# A helical minibinder against a Cohnella polymer-forming cytoskeletal protein

The binder covers a face of the target built from neighboring strands and glycine-containing loops, with a short helix at one end. Exposed nonpolar side chains lie among lysines and arginines on this surface. The target is a polymer-forming cytoskeletal protein from Cohnella, possibly a single domain of it, and the binder is a helical protein of 87 residues.

Target sequence: MTMAIPANNGNMRLVGETTMNGGTFGRITIIGESKLNGATECESFSCTGNSEVDGDLTAGKLKVIGELEIAGDLKARSVSVTGETRVKGGAQGDLLNVRGGEFAVGADCEFEEIKVYGAIRAGGLLSADRMELRLFGGSLASEIGGGHILIKMSKKLAIKKLFSLHDFGTIKVGTIEGDTIELEHTAADVVRGNRVTIGPGCEIGRVEYRGELKVSAKAKVGSQARVE

Starting binder: NEKEKRQEIMLEYIEELQKQKDKIDTLESEDAVIASMLMYKAIMAADAVAAAPDEEAKAKEEEYLAAVKELEEYISKHEELQEALAQ

Here is the predicted structure of the unmutated complex.
């Protein structure tokens, strides 16, 4: 044998209150409350209830219904979350899909595509080729980077009733940089792009654009300049 | 015992709701997102029933039934959701 293949501890199904060591697995399915001590690598991680990974998590697919805390970094091809997920380190992968609740990352959050209904927080860079944020509750990032960036507030009354929200979704960002940028209810110091639309509720310090800029009468923009 | 029986029943309901949520989560509409969140609430309520001590079980079951009723009423108003769940 000329190839080292990581040990695979098989599929795991954890129900109730469980504790186990990390390691390498196939499919992990958790219903209830669990703690995995140490770095965990798997093809599929599905948890429902309250779970904690005390280390890095690498997964092909991550599905969370409820609450998950990861003490280290998250690397996953696809992430689907309803509820609250917190990654103390950074997160990266191909698809992040938050379908209600909050996804919080202590450092950079970098996916090829990010879709959020809810809130997202990144301690550093929030980045995707395509980013669609439909917010309820407060969001935060140091920087946003991408190709196509859409930030809007969810308009459905049913979402507000489900989450007992009194306020609009909002986001605060230092710098937003992309190609196509469309913003609502966003506070940012600088926005840089090719085609930029600054919608209602925005408070932007400076906008720099190459192709075109549209600014709503209900937005506040400190200065703007066409560049290049 | 009674708690163990509750746990077995609730696990079956949670697993069925998870399957339904998987189907709904293939959809992009806001209606599908709302349904997904209602399923999340029902799943969390079922988990609370399973975890509850016997003296709290009835109250938790009522919360579960209310969450399922809200979910069923929402699905009944949206053909897209009904079609996705029929697959």

Binder helix 1 crosses the strands from target V15 and I31 to target R99. A loop leads into helix 2, which passes target Y117 and the short helix, then runs back over target I65. All structures and outcomes here are computed, by scoring the interface of a predicted complex, and none is measured. Each mutant is made from the best design so far and compared with it. Changes always refer to binder residues.

## Position 18 and position 33

Q18K, in helix 1, is predicted to impair binding. The original glutamine hydrogen-bonds to target T48, whereas the lysine only grazes T48 and the surrounding target residues T29, I31, S46 and I65. Binder K41 also loses contact with target L162. Trading a hydrogen bond for a charge with no acidic partner probably accounts for the loss.

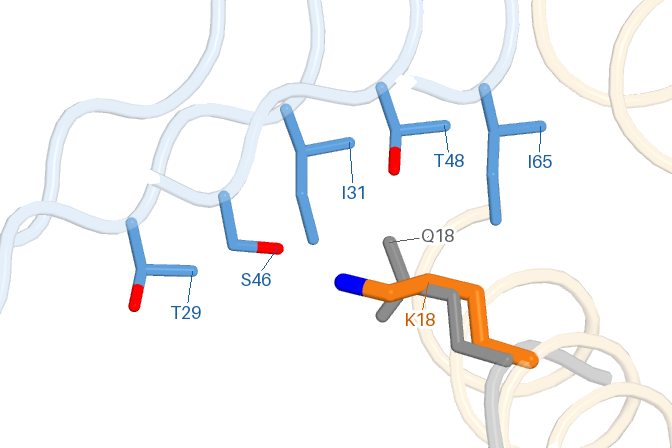
Q18K near target T29, I31, S46, T48 and I65, with the old side chain in gray, the new one in orange and target residues in blue. Each close-up shows one of several predicted models, with close polar atoms joined by dashes; the text counts only contacts that most of the models share.

V33Y/K69R ranks about level with the starting design. In helix 2, the tyrosine keeps the valine's contacts with target R99 and Y117 and also reaches target R134. Binder E30 gains a hydrogen bond to target Y117, and binder M37 shifts toward that ring, away from target I159 and L162. These gains and losses may cancel. Position 69, in helix 3, has no lasting contact with either side chain.

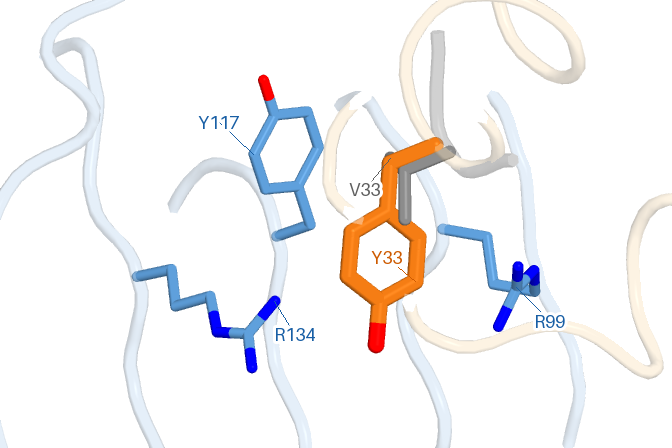
V33Y with target R99, Y117 and R134.

V33Y alone also leaves predicted binding essentially unchanged. The ring rests against target R99 and Y117, and binder E30 and M37 again pick up contacts with Y117, while the M37 contact with target I159 and the K41 contact with target L162 disappear. The site evidently has room for an aromatic side chain, but the starting design remains the best so far.

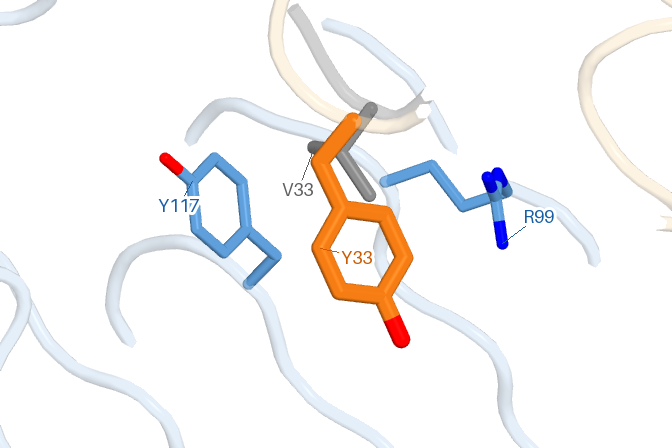
V33Y beside target R99 and Y117.

## Helix 2 along the target face

E30I/I43L is predicted to destabilize the complex greatly, and the binder adopts a different pose. Binder E30 originally lies against target Y117 and K156, and the isoleucine has no persistent partner. The leucine at 43 still meets target I65 and adds G66. A nonpolar residue may be ill suited to the basic surroundings of position 30, though the two changes cannot be separated.

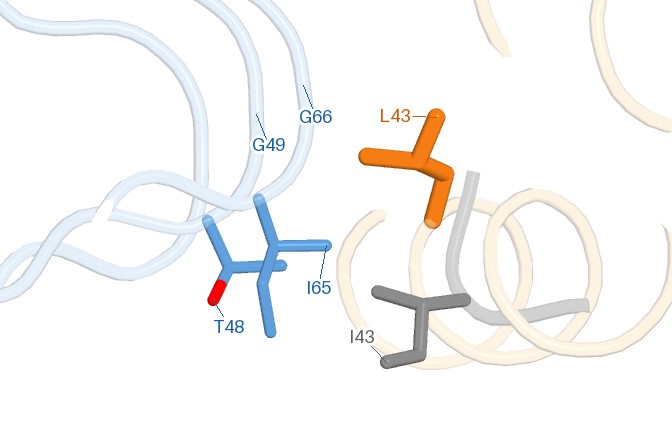
I43L with target T48, G49, I65 and G66.

V33Q/D47S is a much poorer predicted binder. The glutamine stays against target R99 and Y117 and even hydrogen-bonds to R99. Further along helix 2, the serine gives up the aspartate's faint contact with target G32 and G49, and binder I34 loses target K156. These modest differences do not explain so large a drop.

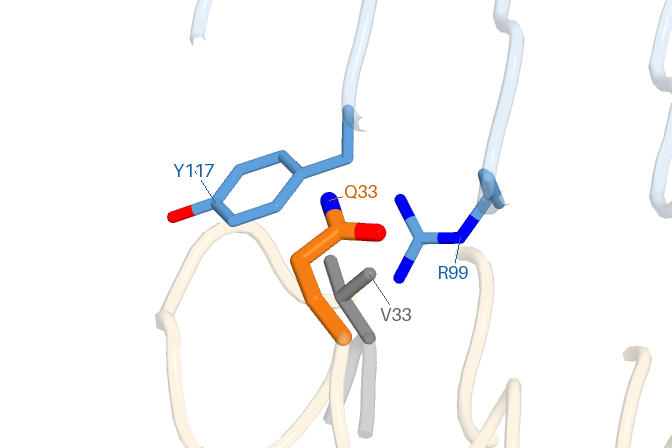
V33Q next to target R99 and Y117.

E30D/A32K ranks far worse, and the model cannot place the binder with confidence. Aspartate retains the charge of E30 but has less reach toward target Y117 and K156. The lysine replaces an alanine that just brushes target R99, so it could bring like charges together. Either change might be responsible.

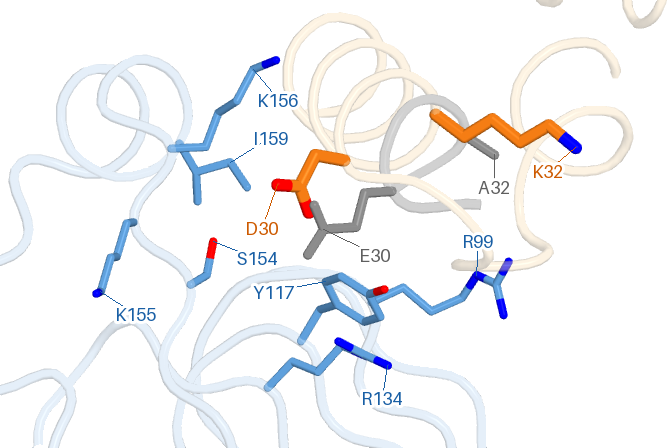
E30D/A32K near target R99, Y117, R134, S154 and K156.

## The nonpolar strip from target V15 to I65

L11H/M44L is markedly inferior by the score. In helix 1, L11 covers target V15 and I31, but the histidine keeps only V15. In helix 2, M44 lies over target I65 and G66, while the shorter, branched leucine only skims G66. Contacts with target I159 and L162 are lost too. Thinner nonpolar coverage from both helices is a plausible cause.

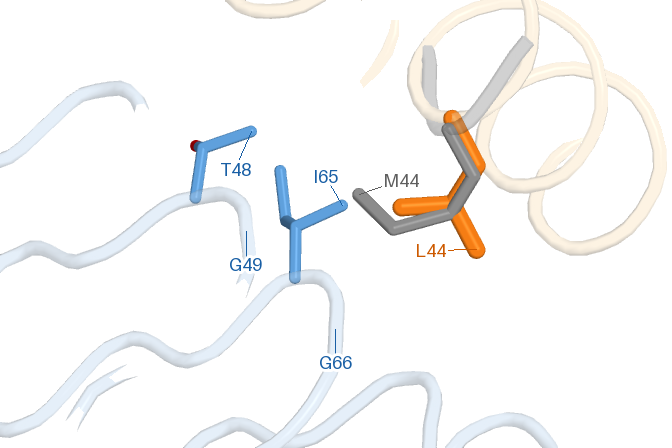
M44L with target T48, G49, I65 and G66.

Q18Y/Y40D is predicted to impair binding severely, leaving no reliable binding arrangement. Binder Y40 normally spreads across target I65, G66, T82 and G83, and a small charged aspartate is unlikely to cover that patch. The bulky tyrosine at 18 meanwhile replaces the hydrogen-bond partner of target T48, so the result cannot be assigned to position 40 alone.

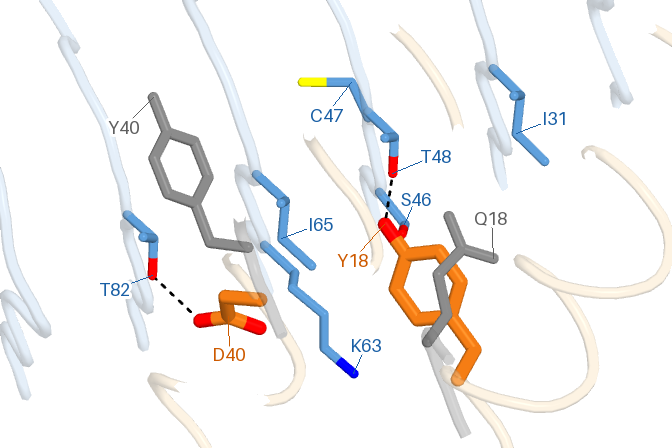
Q18Y/Y40D among target I31, T48, K63, I65 and T82.

## Around target Y117 and I65

E30Q/E70Q is a poorer predicted binder. The glutamine at 30 touches and hydrogen-bonds to target Y117 but no longer meets K156, and binder I34 loses target A158. Position 70, in helix 3, is at the fringe of target L162 both before and after. The loss of negative charge near a basic patch may matter, although neither change is tested alone.

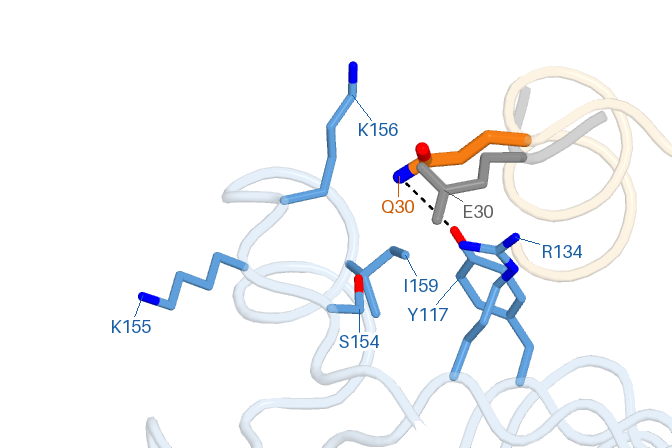
E30Q with target Y117, R134, S154 and K156.

V33D/I43T is predicted to destabilize the complex sharply, and the binder's placement becomes uncertain. Both changes make a nonpolar contact polar: V33 had rested against target R99 and Y117, and I43 against target I65. Aspartate could in principle pair with the arginine, but burying it may cost more than that would return.

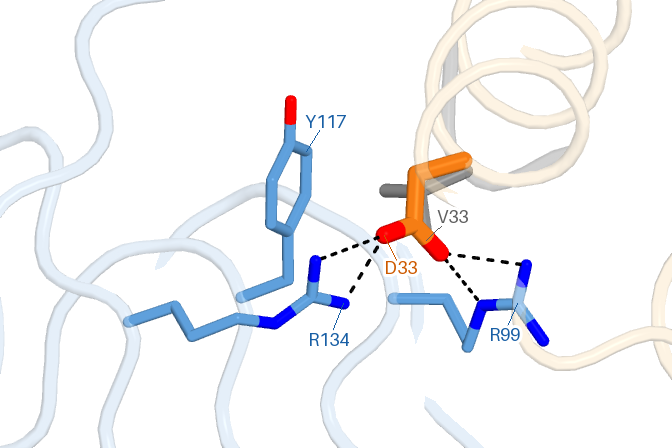
V33D near target R99, Y117 and R134.

## Beside target I31 and T48

I14T, in helix 1, ranks worse. The isoleucine sits against target I31, whereas the threonine makes only glancing contact with I31 and T48. Binder K41 again loses target L162. This single change suggests that position 14 needs enough nonpolar bulk to reach the strand.

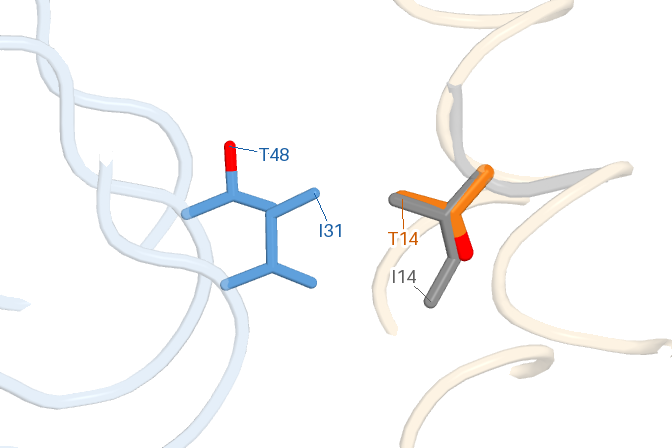
I14T with target I31 and T48.

D47I, in helix 2, is predicted to stabilize the complex. The aspartate had hardly reached target G32 and G49, while the isoleucine settles against target T48. Replacing an unpaired charge with a nonpolar contact probably helps, and the gain comes despite losing the contacts of binder I34 with target A158 and binder K41 with target L162. This mutant becomes the best design so far, and later mutants carry I47.

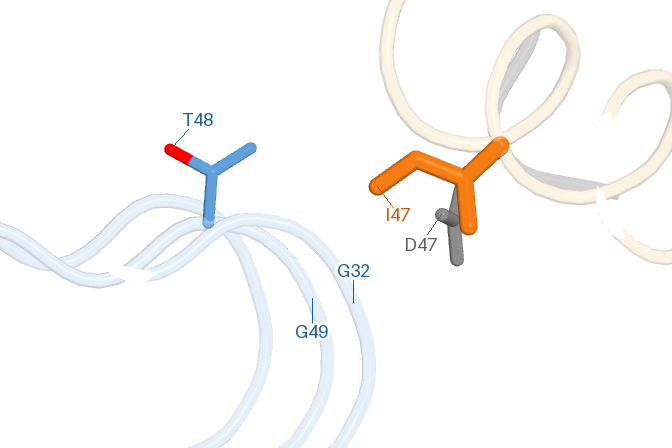
D47I beside target G32, T48 and G49.

## The arginines at target positions 99 and 13

A32Q is inferior to the D47I design by the score. The glutamine hydrogen-bonds to target R99, which the alanine had only brushed. Binder E28 also gains a salt bridge to R99, but binder D25 loses both its salt bridge and its packing there. The new bonds appear to displace a more useful interaction.

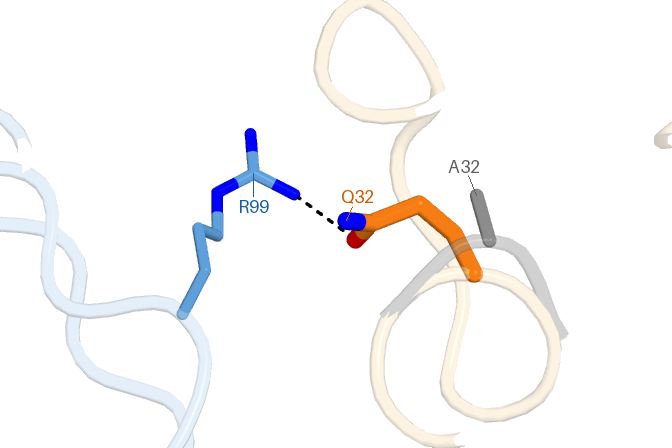
A32Q with target R99.

E15A makes no appreciable difference to predicted binding. The helix 1 glutamate forms a salt bridge with target R13, and the alanine has no regular partner. That ion pair seems to contribute little, perhaps because water competes for both charges. The best design so far keeps E15.

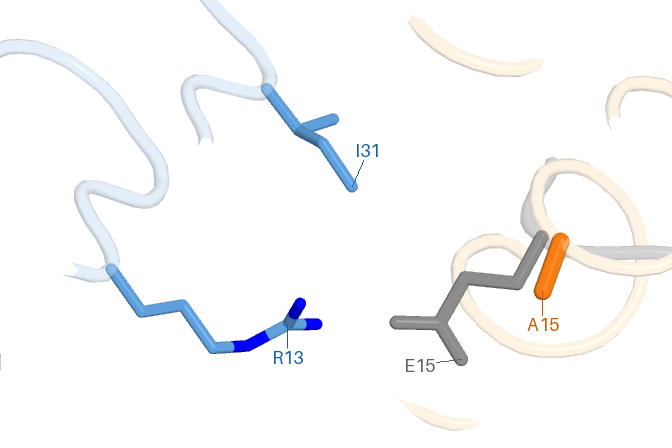
E15A near target R13 and I31.

## Target T48 and the R99 region

Q18M/V33Y is a better predicted binder than the D47I design. The methionine exchanges the hydrogen bond to target T48 for nonpolar contact with T48 and I31, and binder E15 now touches target I31 as well. The tyrosine lies against target R99 and Y117. Binder E30 gains its hydrogen bond to Y117, and binder M37 gains that ring while losing target L162.

Since V33Y was neutral in the starting design, the methionine may supply the gain, but it is never tested alone and the changes could cooperate. Both join I47 in the best design so far.

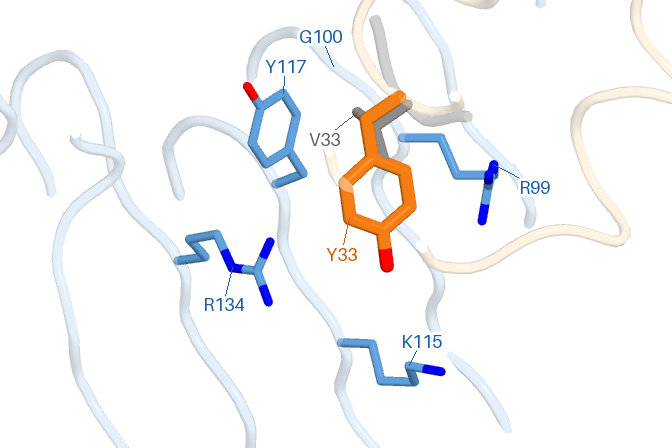
V33Y with target R99, G100, K115, Y117 and R134.

E28D, in the loop between helices 1 and 2, ranks about the same. The aspartate preserves the salt bridge to target K115 and adds one to target R99. Either acid seems to suit this spot, and the extra pairing brings no clear benefit, so E28 stays.

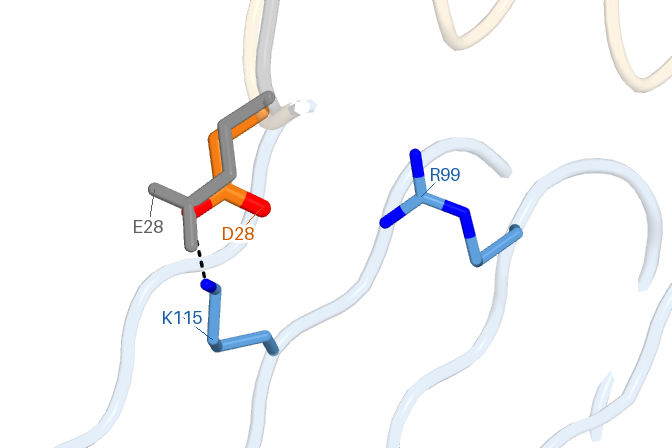
E28D with target R99 and K115.

K21R/Y33F is predicted to impair binding greatly. Binder K21 lies against target I65 and T82 and hydrogen-bonds to T82. The arginine keeps that bond but loses the packing and brings its charge close to target R99. The phenylalanine retains target R99 and Y117 and adds G100 and I159, while binder M37 gains target T82 and R99.

However, the backbone of binder L27 loses its hydrogen bond to target R99, and binder E30 loses its bonds to target Y117 and S154. Repulsion and a disrupted polar network may outweigh the added packing, with each change's share unknown.

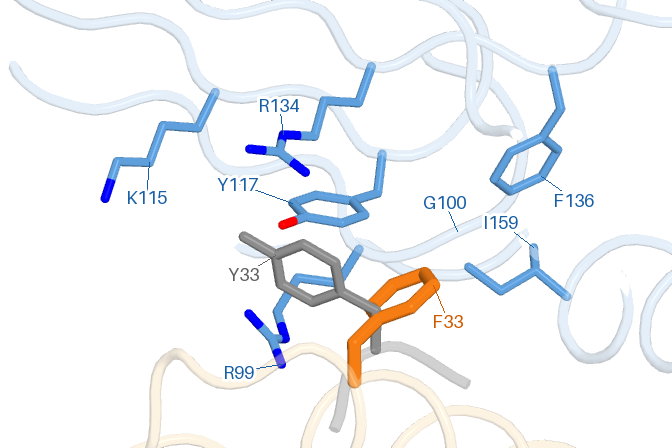
Y33F among target R99, G100, Y117, F136 and I159.

## Target I65 and L162

I43V/E70F has little effect on the predicted stability of the complex. The valine maintains contact with target I65, and the phenylalanine loses the glutamate's marginal contact with target L162. Binder K41 gains a hydrogen bond to the backbone of that leucine. A smaller branched residue appears acceptable at 43, but neither change is kept.

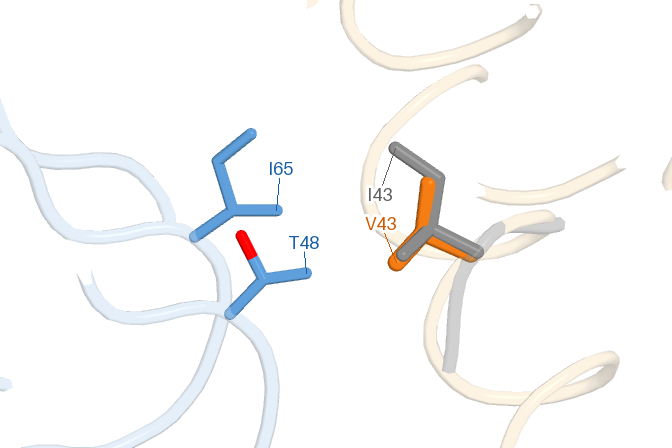
I43V beside target T48 and I65.

## What the target surface favors

The best design overall is Q18M/V33Y/D47I. It ranks far better than the start, and its interface is predicted with confidence.

Final binder: NEKEKRQEIMLEYIEELMKQKDKIDTLESEDAYIASMLMYKAIMAAIAVAAAPDEEAKAKEEEYLAAVKELEEYISKHEELQEALAQ

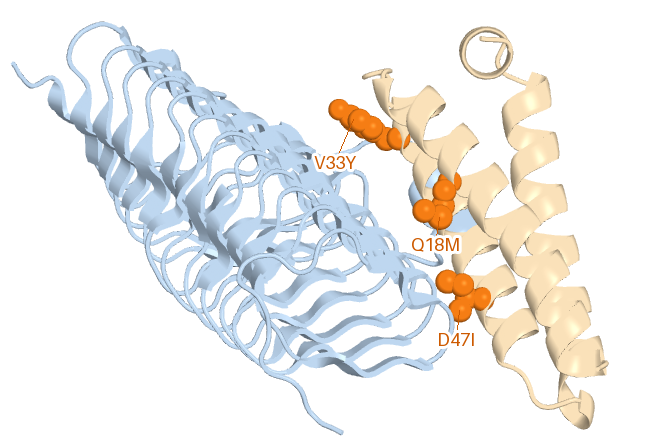
The whole final complex, with the target in pale blue, the binder in pale orange and the side chains that differ from the start as orange spheres.

The predictions favor nonpolar coverage of target V15, I31, T48 and I65. Binder L11, I14, M18, Y40, I43, M44 and I47 provide it, with the clearest evidence for isoleucine at 14 and 47. Position 18 accommodates methionine better than lysine, and position 43 tolerates valine. Binder I34, M37 and L38 add nonpolar contact with the target's short helix, though they are never varied.

Around target R99, K115, R134 and K156, the favored designs present acids at binder positions 25, 28, 30 and 31. Glutamate at 30 also hydrogen-bonds to target Y117 and S154, and every mutant replacing it ranks worse, always alongside a second change. Position 33 takes valine or tyrosine against target R99 and Y117, and binder K21 lies against target I65 and T82.

The predictions argue against small or polar replacements along the nonpolar strip and against disturbing the pairing of binder D25 with target R99. Paired changes also suggest avoiding new positive charge near that arginine. Adding a hydrogen bond or salt bridge does not by itself improve predicted binding, and the salt bridge to target R13 appears dispensable.